Editing a nanobody against a BIG2 domain-containing protein from Longimicrobium

How can a binder grip a surface that water already suits quite well? This site on a BIG2 domain-containing protein from Longimicrobium consists of strands and loops in which valines mingle with threonines, glutamates and an arginine. A binder has to cover the nonpolar patches while compensating any polar groups it takes out of water.

The target sequence is: MQRRTRWTALLLTAAVTAGGAAACGDPLRPYPQFTINPRAVNVARGATVPVKIVLAGPNKSESWTVESGNPAVATVVQTETGATVSGASTGSTRLYVVTRTEGFGTVRDSATINVAP

The starting nanobody is: QVQLVETGGGLVQAGGSLRLSCAASGRSISDYYIAWFRQAPGTEREFVALIFTEGGAKYADSVKGRFVISRDNDKNMAYLQMNSLKSEDTAIYYCGAKNAYRGGFLYRPESYDYWGQGTQVTVSS

All structures and outcomes here are computed predictions, untested by experiment. Residues are numbered sequentially along each chain, without an antibody numbering scheme. Every edit is to the nanobody, whose binding loops are CDR1, CDR2 and CDR3. Each variant is made from, and compared with, the best design so far, called the incumbent.

1. What does F105E do to CDR3, where the phenylalanine rests against target T99 and R100? The variant is predicted to bind far more weakly, and no reliable bound arrangement emerges. A charged carboxylate probably cannot replace the packing of a broad, nonpolar ring.

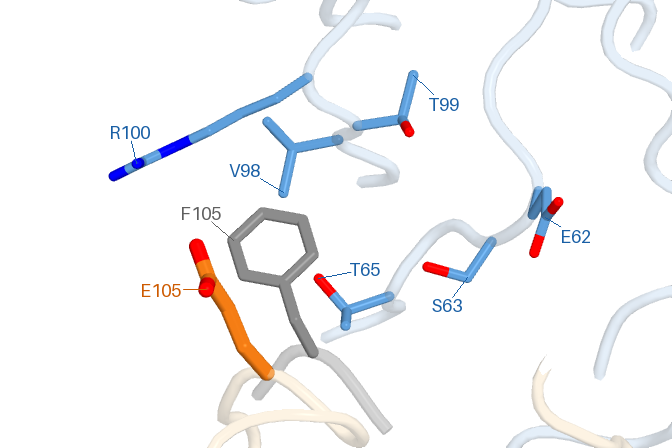
F105E near target T99 and R100, with the old side chain gray, the new one orange and target residues blue. Only one of the repeated predictions is pictured each time, with dashes for its possible hydrogen bonds; the text follows the consensus of the predictions, so the two can differ.

2. In CDR3, R108 forms a salt bridge with target E62 and lies near the similarly charged target R100. How does R108K fare? It is predicted to bind more weakly, and its placement becomes uncertain. Lysine keeps the charge but may lack the reach or geometry for this bridge.

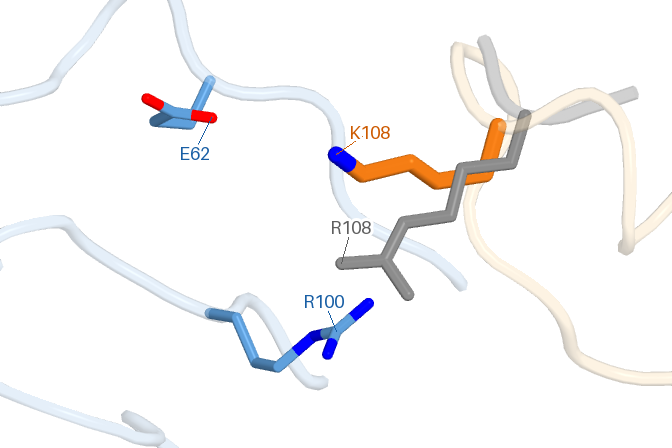
R108K beside target E62 and R100.

3. What follows from Y107R, which replaces a CDR3 ring lying against target S63? This variant is predicted to bind more tightly and becomes the incumbent. Arginine only grazes S63, so direct contact does not explain the gain, though its charge may suit nearby target E62.

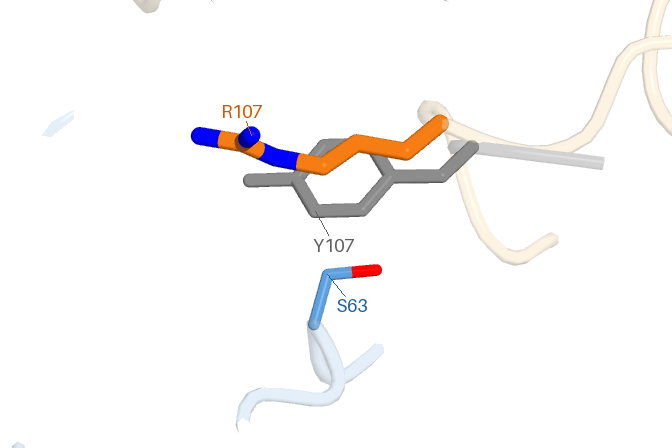
Y107R beside target S63.

4. Binder R108 is still near target R100 but now shows no salt bridge. What is the effect of R108H? Predicted binding is essentially unchanged, and the incumbent stays. Histidine makes no lasting target contact. With no bridge to lose in this background, the position may matter less than it did for R108K.

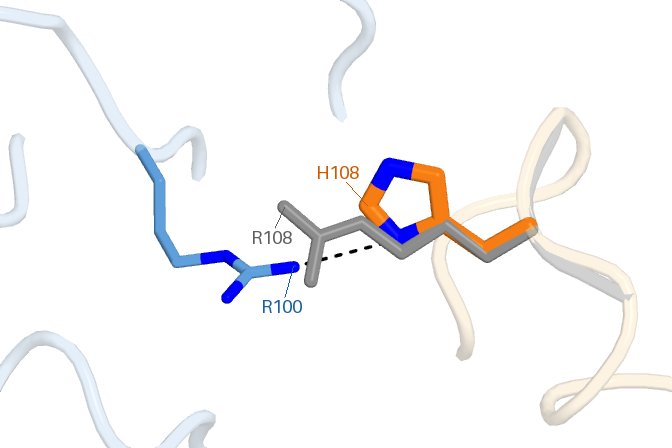
R108H near target R100, with the old binder laid onto the new pose.

5. F52 in CDR2 covers target Q78, T79 and E80, while G103 in CDR3 brushes target T65 and V66. What happens with F52D and G103H together? The pair is predicted to bind far more weakly, with no dependable pose. Trading a ring for a negative charge near E80 is a plausible cause, but the bulk of histidine could also contribute.

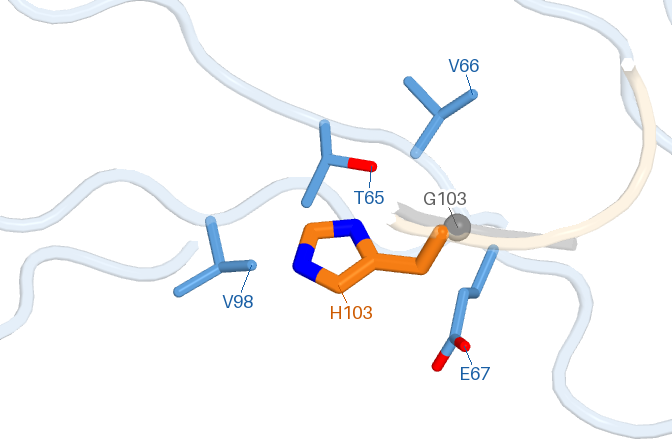
G103H near target T65, V66 and E67, with the variant laid onto the earlier design's pose.

6. A57 in CDR2 just reaches target E80. How does A57R compare? It is predicted to bind more tightly, so R57 joins R107 in the incumbent. Contact with E80 remains marginal, and binder R108 no longer sits close to target R100. A better balance of charges may account for the gain, although no new salt bridge appears.

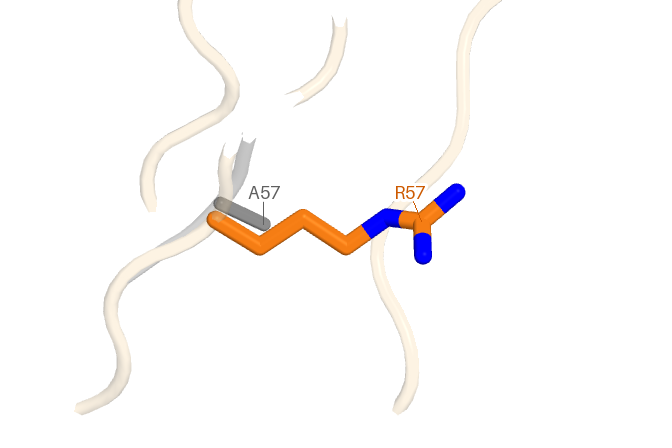
A57R, with no target residue close enough to be drawn.

7. Y33 in CDR1 lies against target V77 and Q78 and hydrogen-bonds to the Q78 backbone, while G104 in CDR3 makes a backbone hydrogen bond to target T65. What do Y33L and G104A do? The variant is predicted to bind far more weakly and cannot be placed with confidence. Leucine lacks tyrosine's hydroxyl, and alanine may hinder the loop's close approach, but their effects cannot be separated.

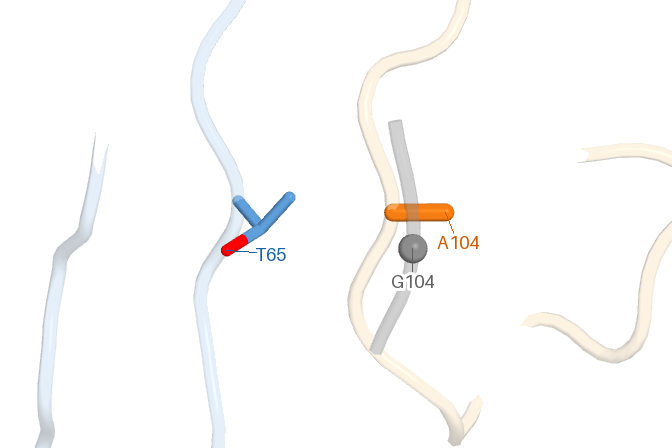
G104A beside target T65.

8. Within CDR3, Y101 covers target T75 and V77, and R107 skims target E62. What comes of combining Y101S with R107G? This nanobody is predicted to bind far more weakly, and its pose is unresolved. Serine may leave the valine uncovered, while glycine removes a charge and may loosen the loop.

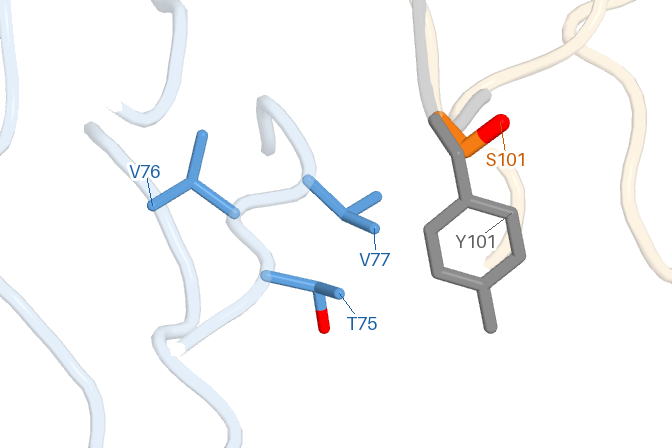
Y101S beside target T75, V76 and V77.

9. F52Y adds a hydroxyl to the CDR2 ring that meets target Q78, T79 and E80. Which way does the prediction move? The variant is predicted to bind more weakly. Tyrosine meets the same residues, so the contacts offer no explanation, though its hydroxyl may be costly to take out of water.

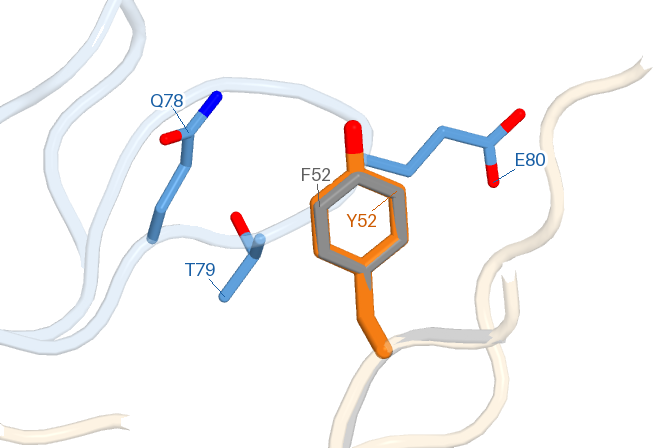
F52Y beside target Q78, T79 and E80.

10. R57 in CDR2 lightly touches target E80, as G103 in CDR3 does target T65 and V66. How do R57K and G103S fare together? The variant is predicted to bind more tightly, and both edits enter the incumbent. K57 still only grazes E80, S103 now rests against target E67, and binder R108 is again near target R100. Serine's added contact may be what helps, but neither edit is tested alone.

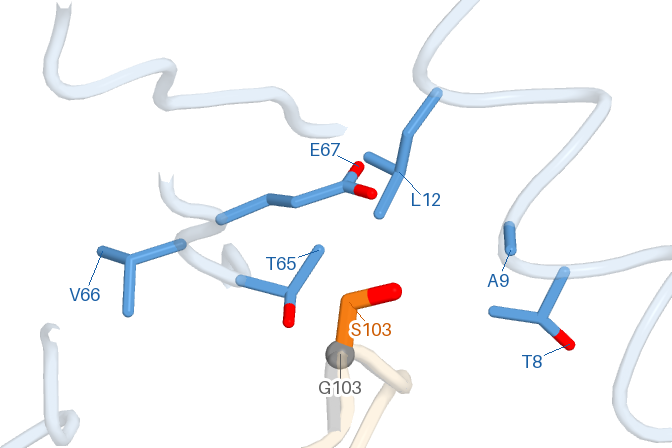
G103S near target T65, V66 and E67, with the old binder laid onto the new pose.

11. What does S103W do at the CDR3 position now touching target E67? The result is predicted to bind far more weakly. Tryptophan contacts both T65 and E67 on the target, a reminder that touching more need not mean fitting better. Its large ring probably crowds a space that accommodates serine.

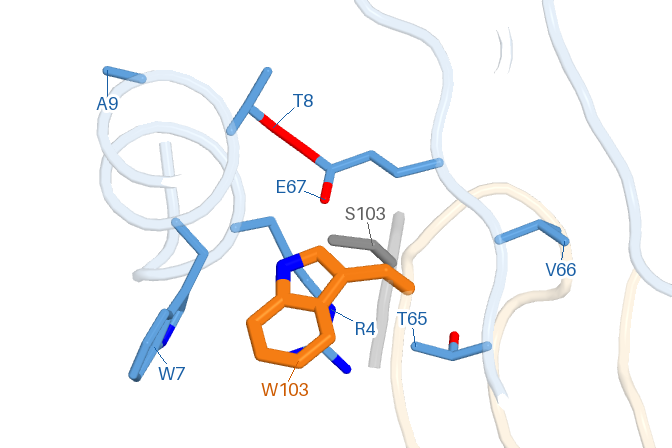
S103W with target T65, V66 and E67, along with R4, W7, T8 and A9.

12. T53 in CDR2 makes only glancing contact with target V77. What is expected of T53M? It is predicted to bind more weakly. Methionine finds no stable partner, and binder A100 in CDR3 loses its packing against V77. The threonine may help to position the surrounding loops.

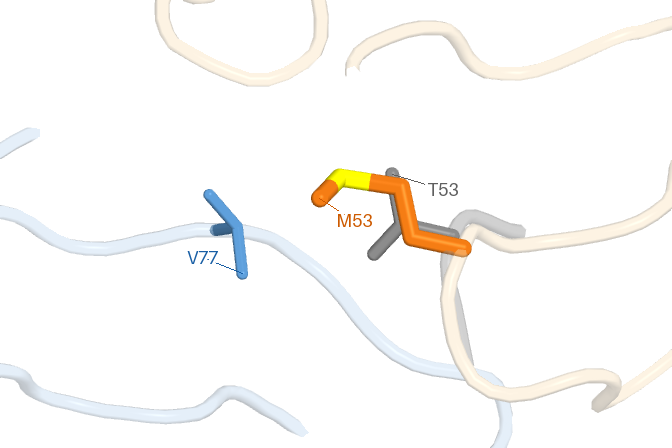
T53M near target V77.

13. E54 in CDR2 sits against target T79 and hydrogen-bonds to the backbone of target E80. How does E54L turn out? This variant is predicted to bind far more weakly. Leucine merely brushes target T79 and T84, and binder A100 again loses its hold on target V77. The hydrogen bond, which a leucine side chain cannot supply, probably anchors CDR2.

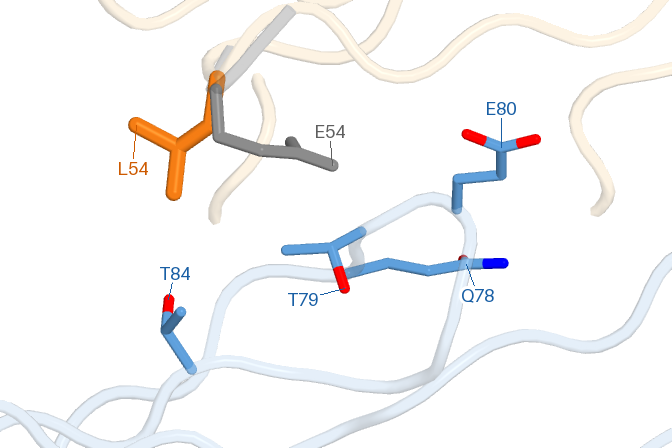
E54L beside target Q78, T79, E80 and T84.

14. What happens when F52L puts an aliphatic side chain where the CDR2 ring covers target Q78, T79 and E80? The nanobody is predicted to bind far more weakly, with no trustworthy placement. Taken with the tyrosine and aspartate variants, this suggests a need for a side chain that is both flat and nonpolar.

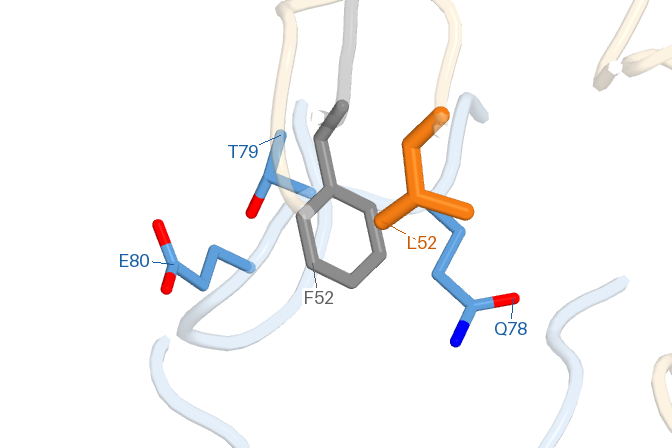
F52L beside target Q78, T79 and E80.

15. In CDR3, G104 makes its backbone hydrogen bond to target T65, and L106 now skims target S63 and Q78. What do G104Y and L106Y bring? The pair is predicted to bind far more weakly, leaving the complex poorly defined. A ring in place of glycine may keep the backbone from T65, though L106Y could share responsibility.

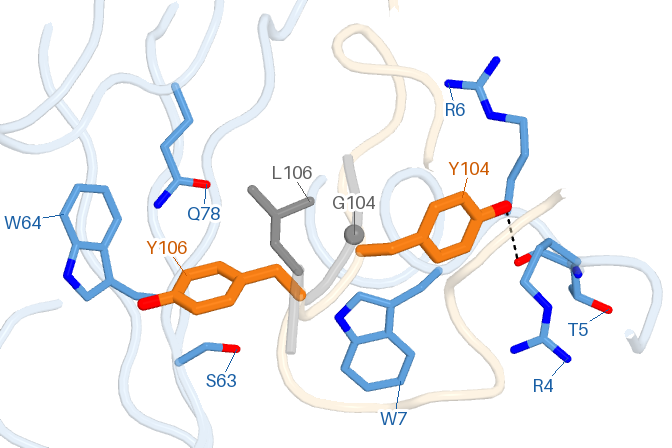
G104Y and L106Y with target S63, W64 and Q78 and the stretch from R4 to W7.

16. S103 rests on target E67, while R107, further along CDR3, grazes target S63. How does S103W fare alongside R107I? The combination is predicted to bind far more weakly. W103 meets target T65 and E67, I107 meets target E62 and S63, and binder A100 loses its packing on target V77. Since S103W alone causes a large predicted loss, it is probably enough to explain this one.

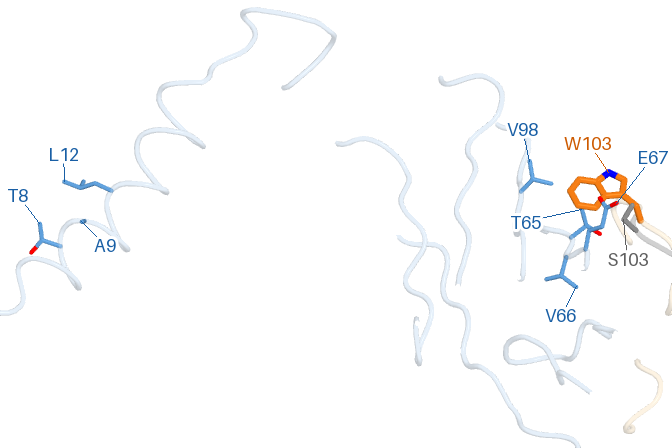
S103W near target T65, V66, E67 and V98.

17. Y33 in CDR1 holds target V77 and Q78, and F105 in CDR3 now spreads across target S63, W64, T65, V98 and T99. What results from Y33I with F105T? The variant is predicted to bind far more weakly and finds no convincing pose. Two rings and the hydroxyl available to the Q78 backbone disappear together, so either edit could be responsible.

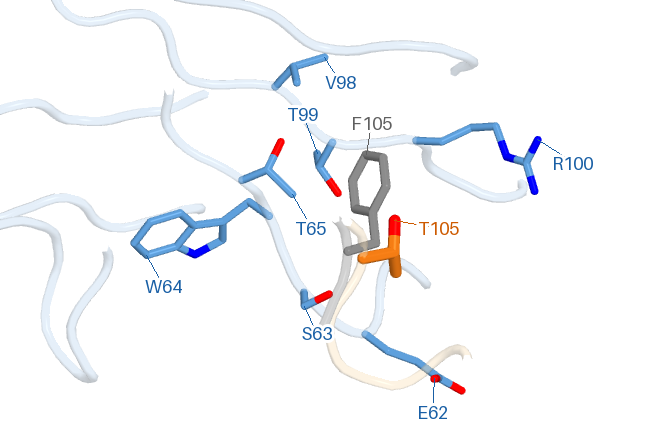
F105T near target S63, W64, T65, V98 and T99.

18. What about Y33V with G104D, replacing the CDR1 tyrosine on target V77 and Q78 and the CDR3 glycine hydrogen-bonded to target T65? This pair is predicted to bind far more weakly, with no clear bound arrangement. Valine may be too short to stand in for tyrosine, and aspartate may obstruct the approach to T65, but their shares are unknown.

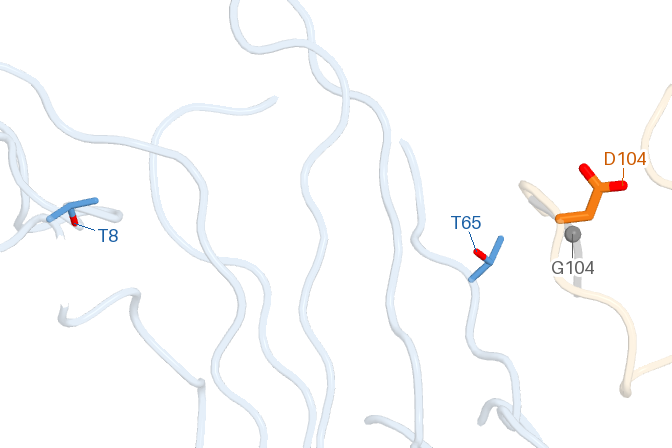
G104D near target T8 and T65.

The best design overall is the incumbent from variant 10, which carries A57K, G103S and Y107R relative to the start. It is predicted to bind far more tightly than the starting nanobody, with moderate confidence in the modelled interface.

Its sequence is: QVQLVETGGGLVQAGGSLRLSCAASGRSISDYYIAWFRQAPGTEREFVALIFTEGGKKYADSVKGRFVISRDNDKNMAYLQMNSLKSEDTAIYYCGAKNAYRSGFLRRPESYDYWGQGTQVTVSS

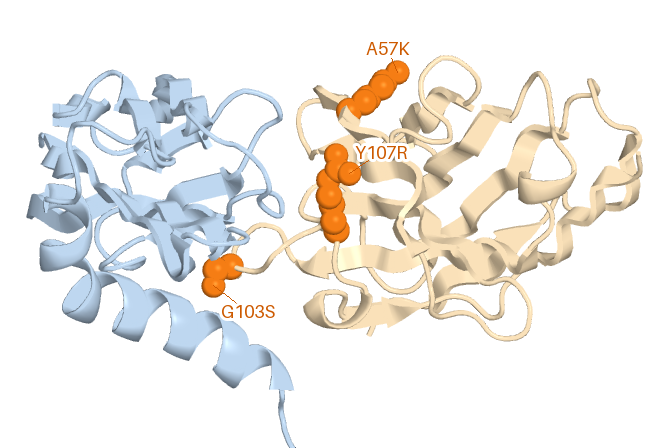
The whole final complex, with the target pale blue, the binder pale orange and the side chains that differ from the start as orange spheres.

Against this target, the predictions favor aromatic packing secured by hydrogen bonds involving the backbone. The clearest cases are binder F52, a nonpolar ring over target Q78 to E80, and binder E54, a polar partner for the E80 backbone. Binder F105 supplies another ring, across target S63 to T65, V98 and T99. The predictions also favor keeping Y33 on target V77 and Q78, Y101 on target T75 and V77, and G104 against target T65, although these three are changed only in paired edits. Binder A100 adds packing on target V77, and binder R108 forms a salt bridge with target E62 in the final model.

Around that core, the predictions favor positive side chains at binder positions 57 and 107 and a small residue at 103, where serine is supported only together with K57. They disfavor bulk at 103 and probably 104, methionine at 53, leucine at 52 or 54, and a negative charge at 105. Even edits that look conservative, such as F52Y and R108K, are predicted to weaken binding.